The target is 2-deoxyribonucleoside glycosidase.

Target sequence: MGINKKIYLASPLGFSESTFSFMQKIETSLIELGYVIINPWRLTNSDEFERIGQILNENERIKAYRKLNLEIGTRNENAINESEIILAILDGTDVDSGTASEIGYAFAKNKRIIGYRNDFRMAGENPGSIINIQVEYWILKSNGIILHDLRELIEYFKNID

Starting binder sequence: GDDEYEDYIMPMAKRLAKQAKDPKTAQELLEKMKKVKSDKSLSDEEKEKKLRALFREMVKLVS

Every structure and outcome here is a model's prediction, and none has been checked by experiment.

## Step 1: Two tryptophans

Binder E48 hydrogen-bonds to target N4, and binder F55 rests against target T28, I31 and E32. What does E48W/F55W do?

Result: The modelled interface deteriorates sharply, and the binder cannot be placed reliably. Two bulky rings may be too much to accommodate, but neither swap can be blamed alone.

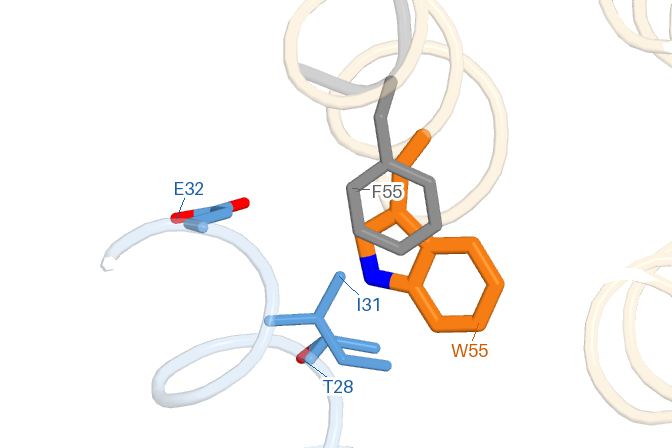
F55W beside target T28, I31 and E32, with the old side chain gray, the new one orange and target residues blue. The close-ups each come from a single predicted structure, whose polar contacts are dashed; the text goes by what most predictions agree on, which may be fewer bonds.

## Step 2: Arginine to lysine

Binder R56 lies against target E32 and hydrogen-bonds to its backbone. Does R56K make a difference?

Result: Predicted affinity is about the same, and the starting design stays. K56 loses the hydrogen bond but still touches E32, so a long, positive side chain may be enough here.

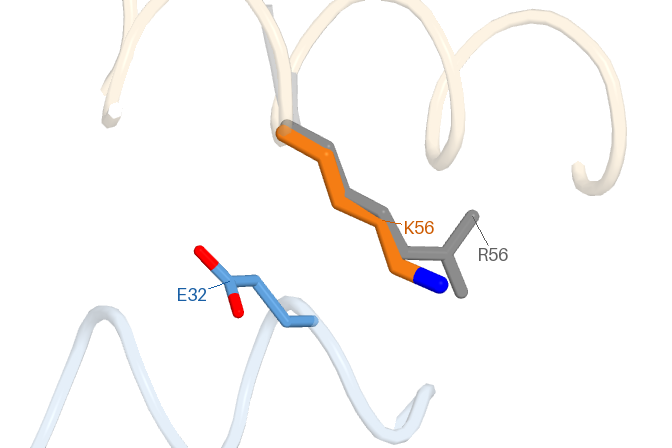
R56K beside target E32.

## Step 3: Three charges

Binder E4 forms a salt bridge with target K6 and touches V36. Binder R52 hydrogen-bonds to the backbone of target E32 and L33, while R56 also holds E32. How does E4L/R52Y/R56A fare?

Result: It is predicted to be very harmful, leaving no dependable binding mode. Removing polar links from two binder helices at once is a plausible cause.

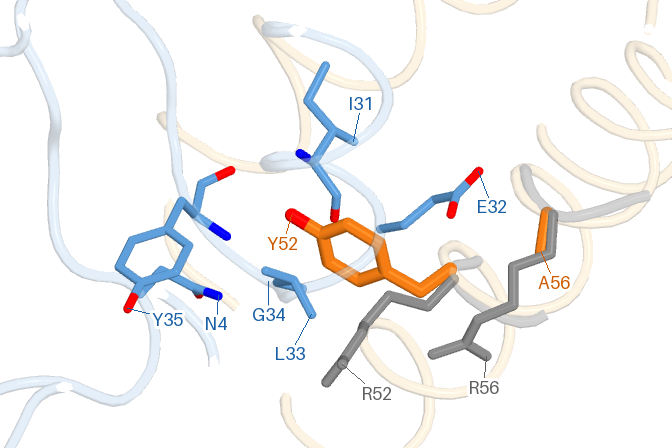
R52Y/R56A laid onto the earlier pose, near target E32, L33 and G34.

## Step 4: Serine, tryptophan, methionine

Binder D2 grazes target I3 and N4, binder Y8 lies on target V36 and I37, and binder F55 covers target T28, I31 and E32. What follows from D2S/Y8W/F55M?

Result: Predicted affinity is far lower, and the binder's position becomes uncertain. Extra bulk at 8 or the missing ring at 55 could be responsible; the swaps are not separated.

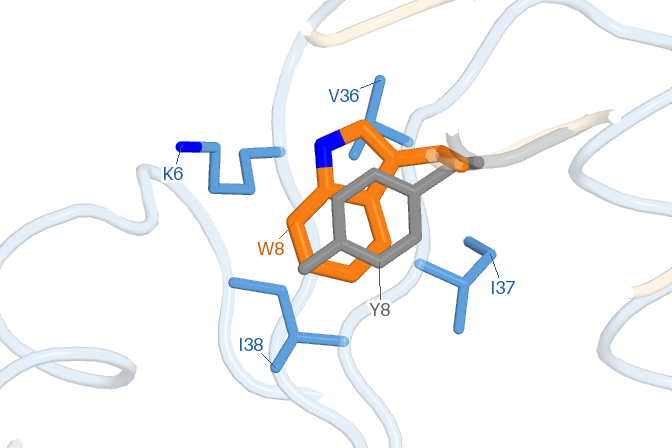
Y8W laid onto the earlier pose, near target K6, V36, I37 and I38.

## Step 5: Isoleucine to alanine

Binder I9 packs against target I31. What happens with I9A?

Result: The swap is predicted to be harmless but brings no gain, so it is not kept. A9 hardly reaches I31, and binder Y5 loses some contacts. Binder Y5, M12 and F55 also surround I31, which may make I9 dispensable.

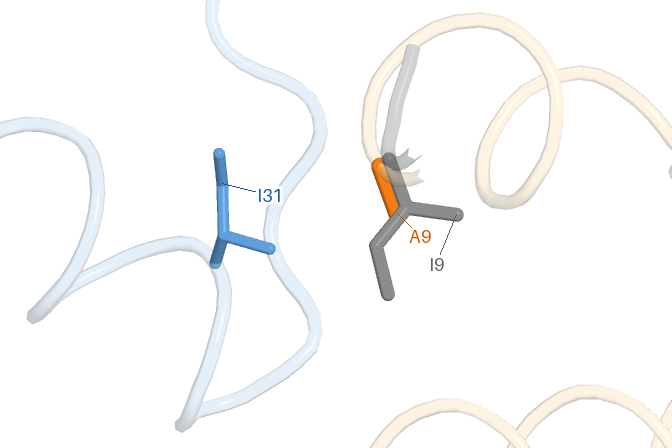
I9A beside target I31.

## Step 6: Aspartates and glycine

Binder E4 pairs with target K6, R52 bonds to the target backbone at E32 and L33, and F55 sits on target T28, I31 and E32. What about E4D/R52D/F55G?

Result: This is predicted to impair binding severely, and no trustworthy complex emerges. D52 would put a negative charge near target E32, while glycine removes the ring and tends to destabilize helices. Either could contribute, as could the shorter reach of D4.

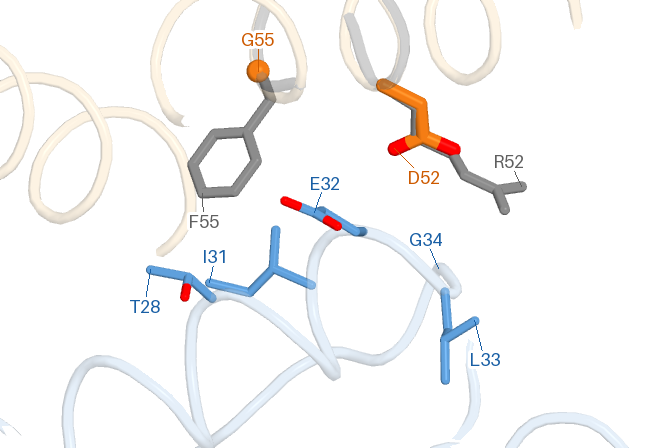
R52D/F55G laid onto the earlier pose, near target T28, I31, E32, L33 and G34.

## Step 7: Two hydroxyls

Binder R15 touches target R42, a like charge, and binder F55 spans target T28, I31 and E32. Where does R15S/F55T lead?

Result: The modelled interface deteriorates and the binder shifts. S15 hydrogen-bonds to R42, but T55 reaches only I31. Binder Y8 gains target A79 and E82, while binder Y5 loses its bond to the I31 backbone. Lost packing at 55 may outweigh any relief from repulsion.

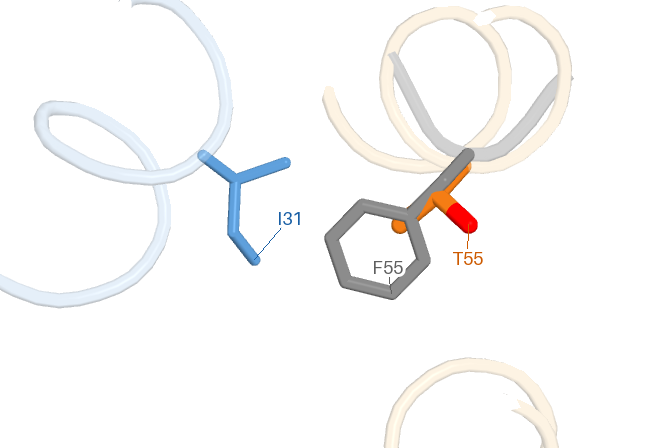
F55T beside target I31, with the old binder laid onto the new pose.

## Step 8: Tyrosine and glutamine

Binder D2 only brushes target I3 and N4, while binder Y8 rests on target V36 and I37. What comes of D2Y/Y8Q?

Result: Predicted affinity is higher, and this becomes the best design so far. Q8 keeps both contacts, adds target I31 and hydrogen-bonds to the I37 backbone; Y2 merely grazes N4. Glutamine's amide suits exposed backbone along a strand, making Q8 the likelier contributor, though it is not tested alone.

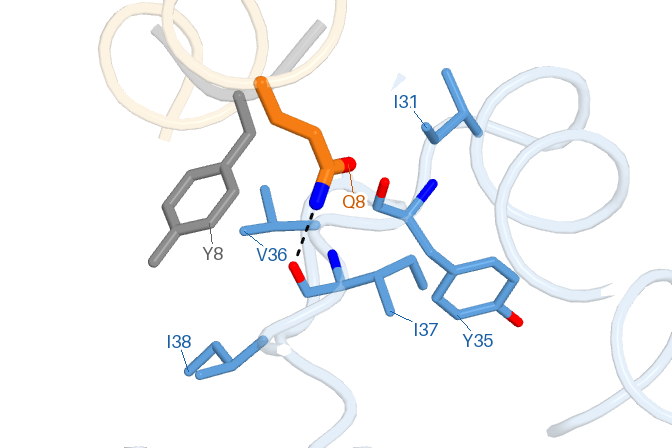
Y8Q among target I31, Y35, V36, I37 and I38.

## Step 9: Arginine to leucine

Binder R52 now bonds to the backbone of target E32 and touches L33 and G34. How does R52L compare?

Result: It is predicted to be harmful, so R52 stays. L52 touches only E32, and binder R56 regaining its backbone bond there does not compensate. Arginine probably suits the free carbonyls at the end of this target helix, to which leucine's side chain cannot donate a hydrogen bond.

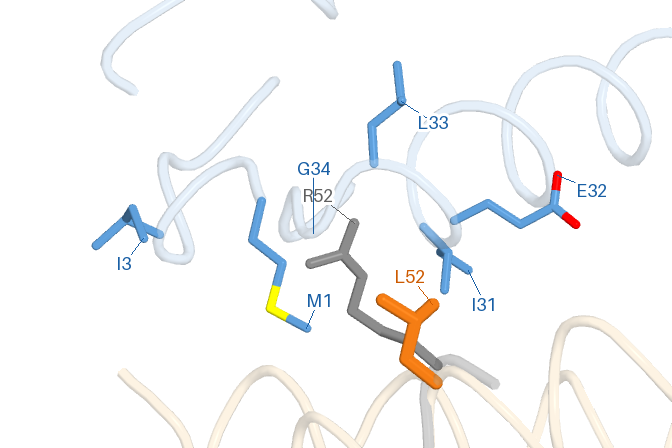
R52L near target I31, E32, L33 and G34.

## Step 10: Glutamate to phenylalanine

In the best design so far, binder E48 makes only glancing contact with target N4 and G34. What does E48F change?

Result: The modelled interface improves, and the swap is carried forward. F48 packs against target G2, I3 and G34. Binder Y2 and Y5 also gain I3, and binder Q8 adds a bond to the target Y35 backbone. The ring appears to draw the target's N-terminal segment into the interface.

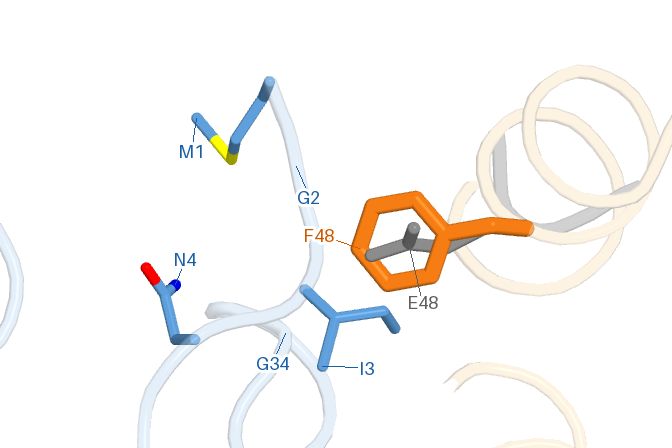
E48F among target M1, G2, I3, N4 and G34.

## Step 11: Asparagines and leucine

Binder E4 pairs with target K6, binder E45 has no lasting target contact, and binder F48 covers target G2, I3 and G34. What is the effect of E4N/E45N/F48L?

Result: Predicted affinity is much lower, and the swaps are dropped. Binder position 4 loses its salt bridge, and L48 scarcely meets I3. Binder Y2 and Y5 lose I3 too, and Q8 loses its Y35 bond. The cost may be shared between the missing salt bridge and the looser packing.

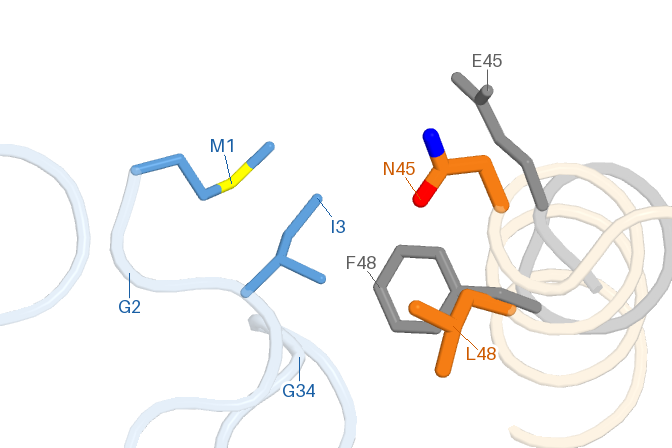
F48L and E45N, with target M1, G2, I3 and G34.

## Step 12: Glutamate to glutamine

Binder E46 makes no consistent contact with the target. Does E46Q matter?

Result: The modelled interface is essentially unchanged, and E46 stays. Q46 finds no partner either, which probably explains the indifference.

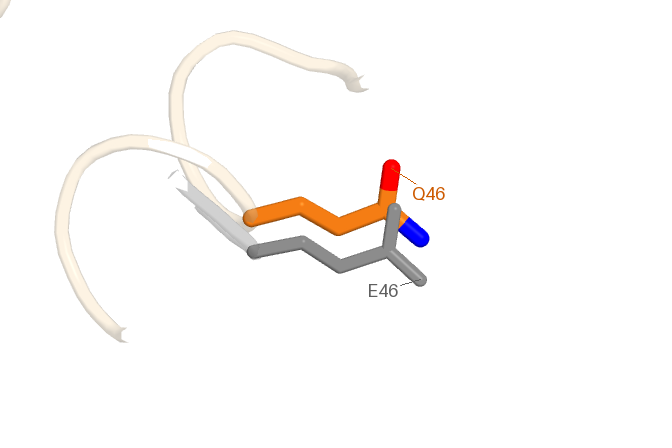
E46Q, with no target residue close enough to be drawn.

## Step 13: Arginine to asparagine

Binder R56 again touches target E32 and bonds to its backbone. What happens with R56N?

Result: The swap is predicted to impair binding and is set aside. N56 touches E32 without the hydrogen bond, and binder Y5 loses target I3. Lysine gave up the same bond harmlessly in step 2, so charge or length is the likelier issue.

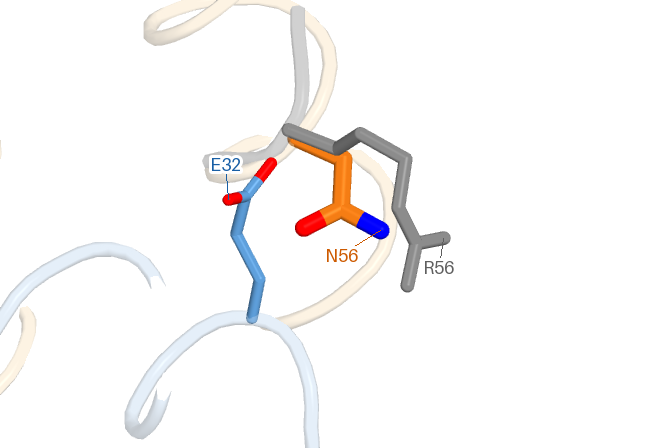
R56N beside target E32.

## Step 14: Serine, arginine, lysine

Binder G1 brushes target I3 and V36, binder E31 has no stable target contact, and binder R56 holds target E32. How does G1S/E31R/R56K fare?

Result: Predicted affinity is higher, giving a new best design so far. S1 still only brushes the target, R31 finds no steady partner, and K56 touches E32 without the backbone bond. These contacts do not explain the gain, and R56K alone was neutral in the starting design.

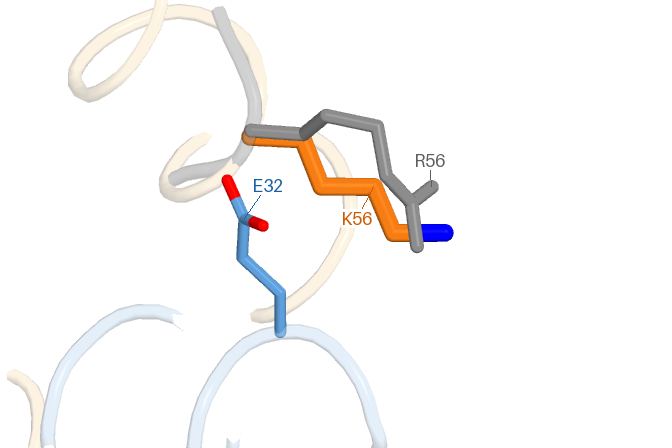
R56K beside target E32.

## Step 15: Alanine and glutamine

Binder I9 touches target I31, and binder F48 lies on target G2, I3 and G34. What does I9A/F48Q do?

Result: Predicted affinity holds roughly level, so I9 and F48 remain. A9 again hardly reaches I31. Q48 keeps I3 and hydrogen-bonds to target N4 and the G34 backbone, suggesting that polar bonds can stand in for some of the ring's packing.

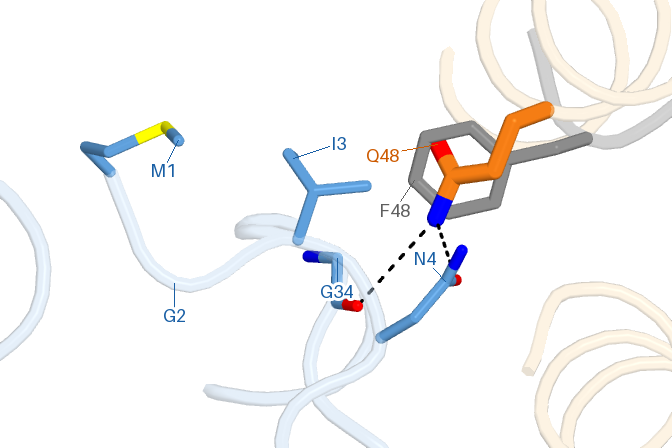
F48Q among target M1, G2, I3, N4 and G34.

## Step 16: Two amides and valine

Binder Q8 bonds to the backbone of target Y35 and I37, binder M12 lies across target Q24, E27, T28 and I31, and binder L51 has no lasting target contact. What follows from Q8N/M12Q/L51V?

Result: The modelled interface deteriorates greatly, and the swaps are dropped. N8 keeps the I37 bond but loses Y35 and I31. Q12 hydrogen-bonds to E27 yet loses Q24 and T28. Shorter reach at 8 and less nonpolar cover at 12 are plausible causes, though V51 could also disturb the binder's fold.

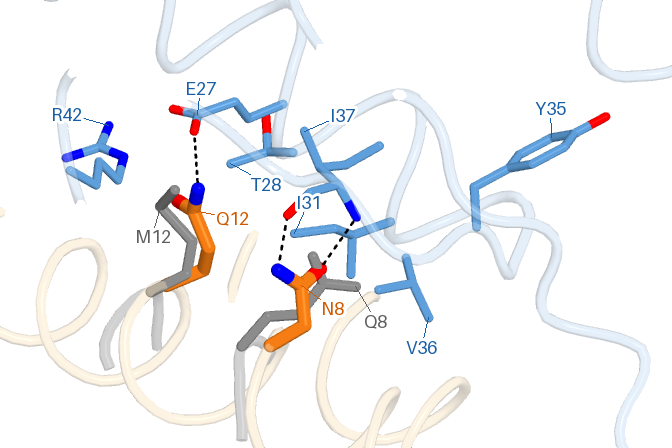
M12Q/Q8N near target E27, T28, I31, Y35, V36 and I37.

## What this target wants

The overall best design comes from step 14 and carries G1S/D2Y/Y8Q/E31R/E48F/R56K. Its predicted affinity is far higher than the starting design's, and its interface is modelled with confidence.

Final binder sequence: SYDEYEDQIMPMAKRLAKQAKDPKTAQELLRKMKKVKSDKSLSDEEKFKKLRALFKEMVKLVS

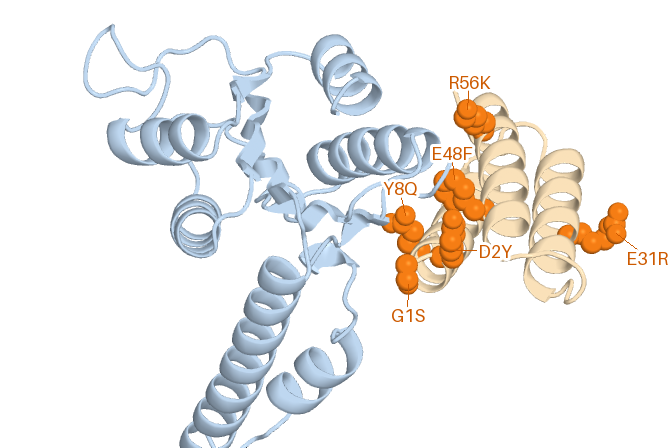
The final complex, with the target pale blue, the binder pale orange and side chains that differ from the start as orange spheres.

The predictions favor nonpolar cover around target I31, supplied by binder Y5, M12 and F55, with I9 less important. Every variant replacing M12 or F55 fares worse, though always alongside other swaps.

Around that patch, they favor side chains that reach the target's backbone: binder Q8 for Y35 and I37, and binder R52 for E32. Binder position 56 suits a long, positive residue beside target E32. Position 48 suits phenylalanine against target G2, I3 and G34, with glutamine a possible alternative. Binder E4 seems worth keeping opposite target K6, although it is never changed alone.

The predictions argue against leucine at binder 52 and asparagine at 56 and, less certainly, against shortening Q8 or trading the broad packing of M12 and F55 for polar side chains.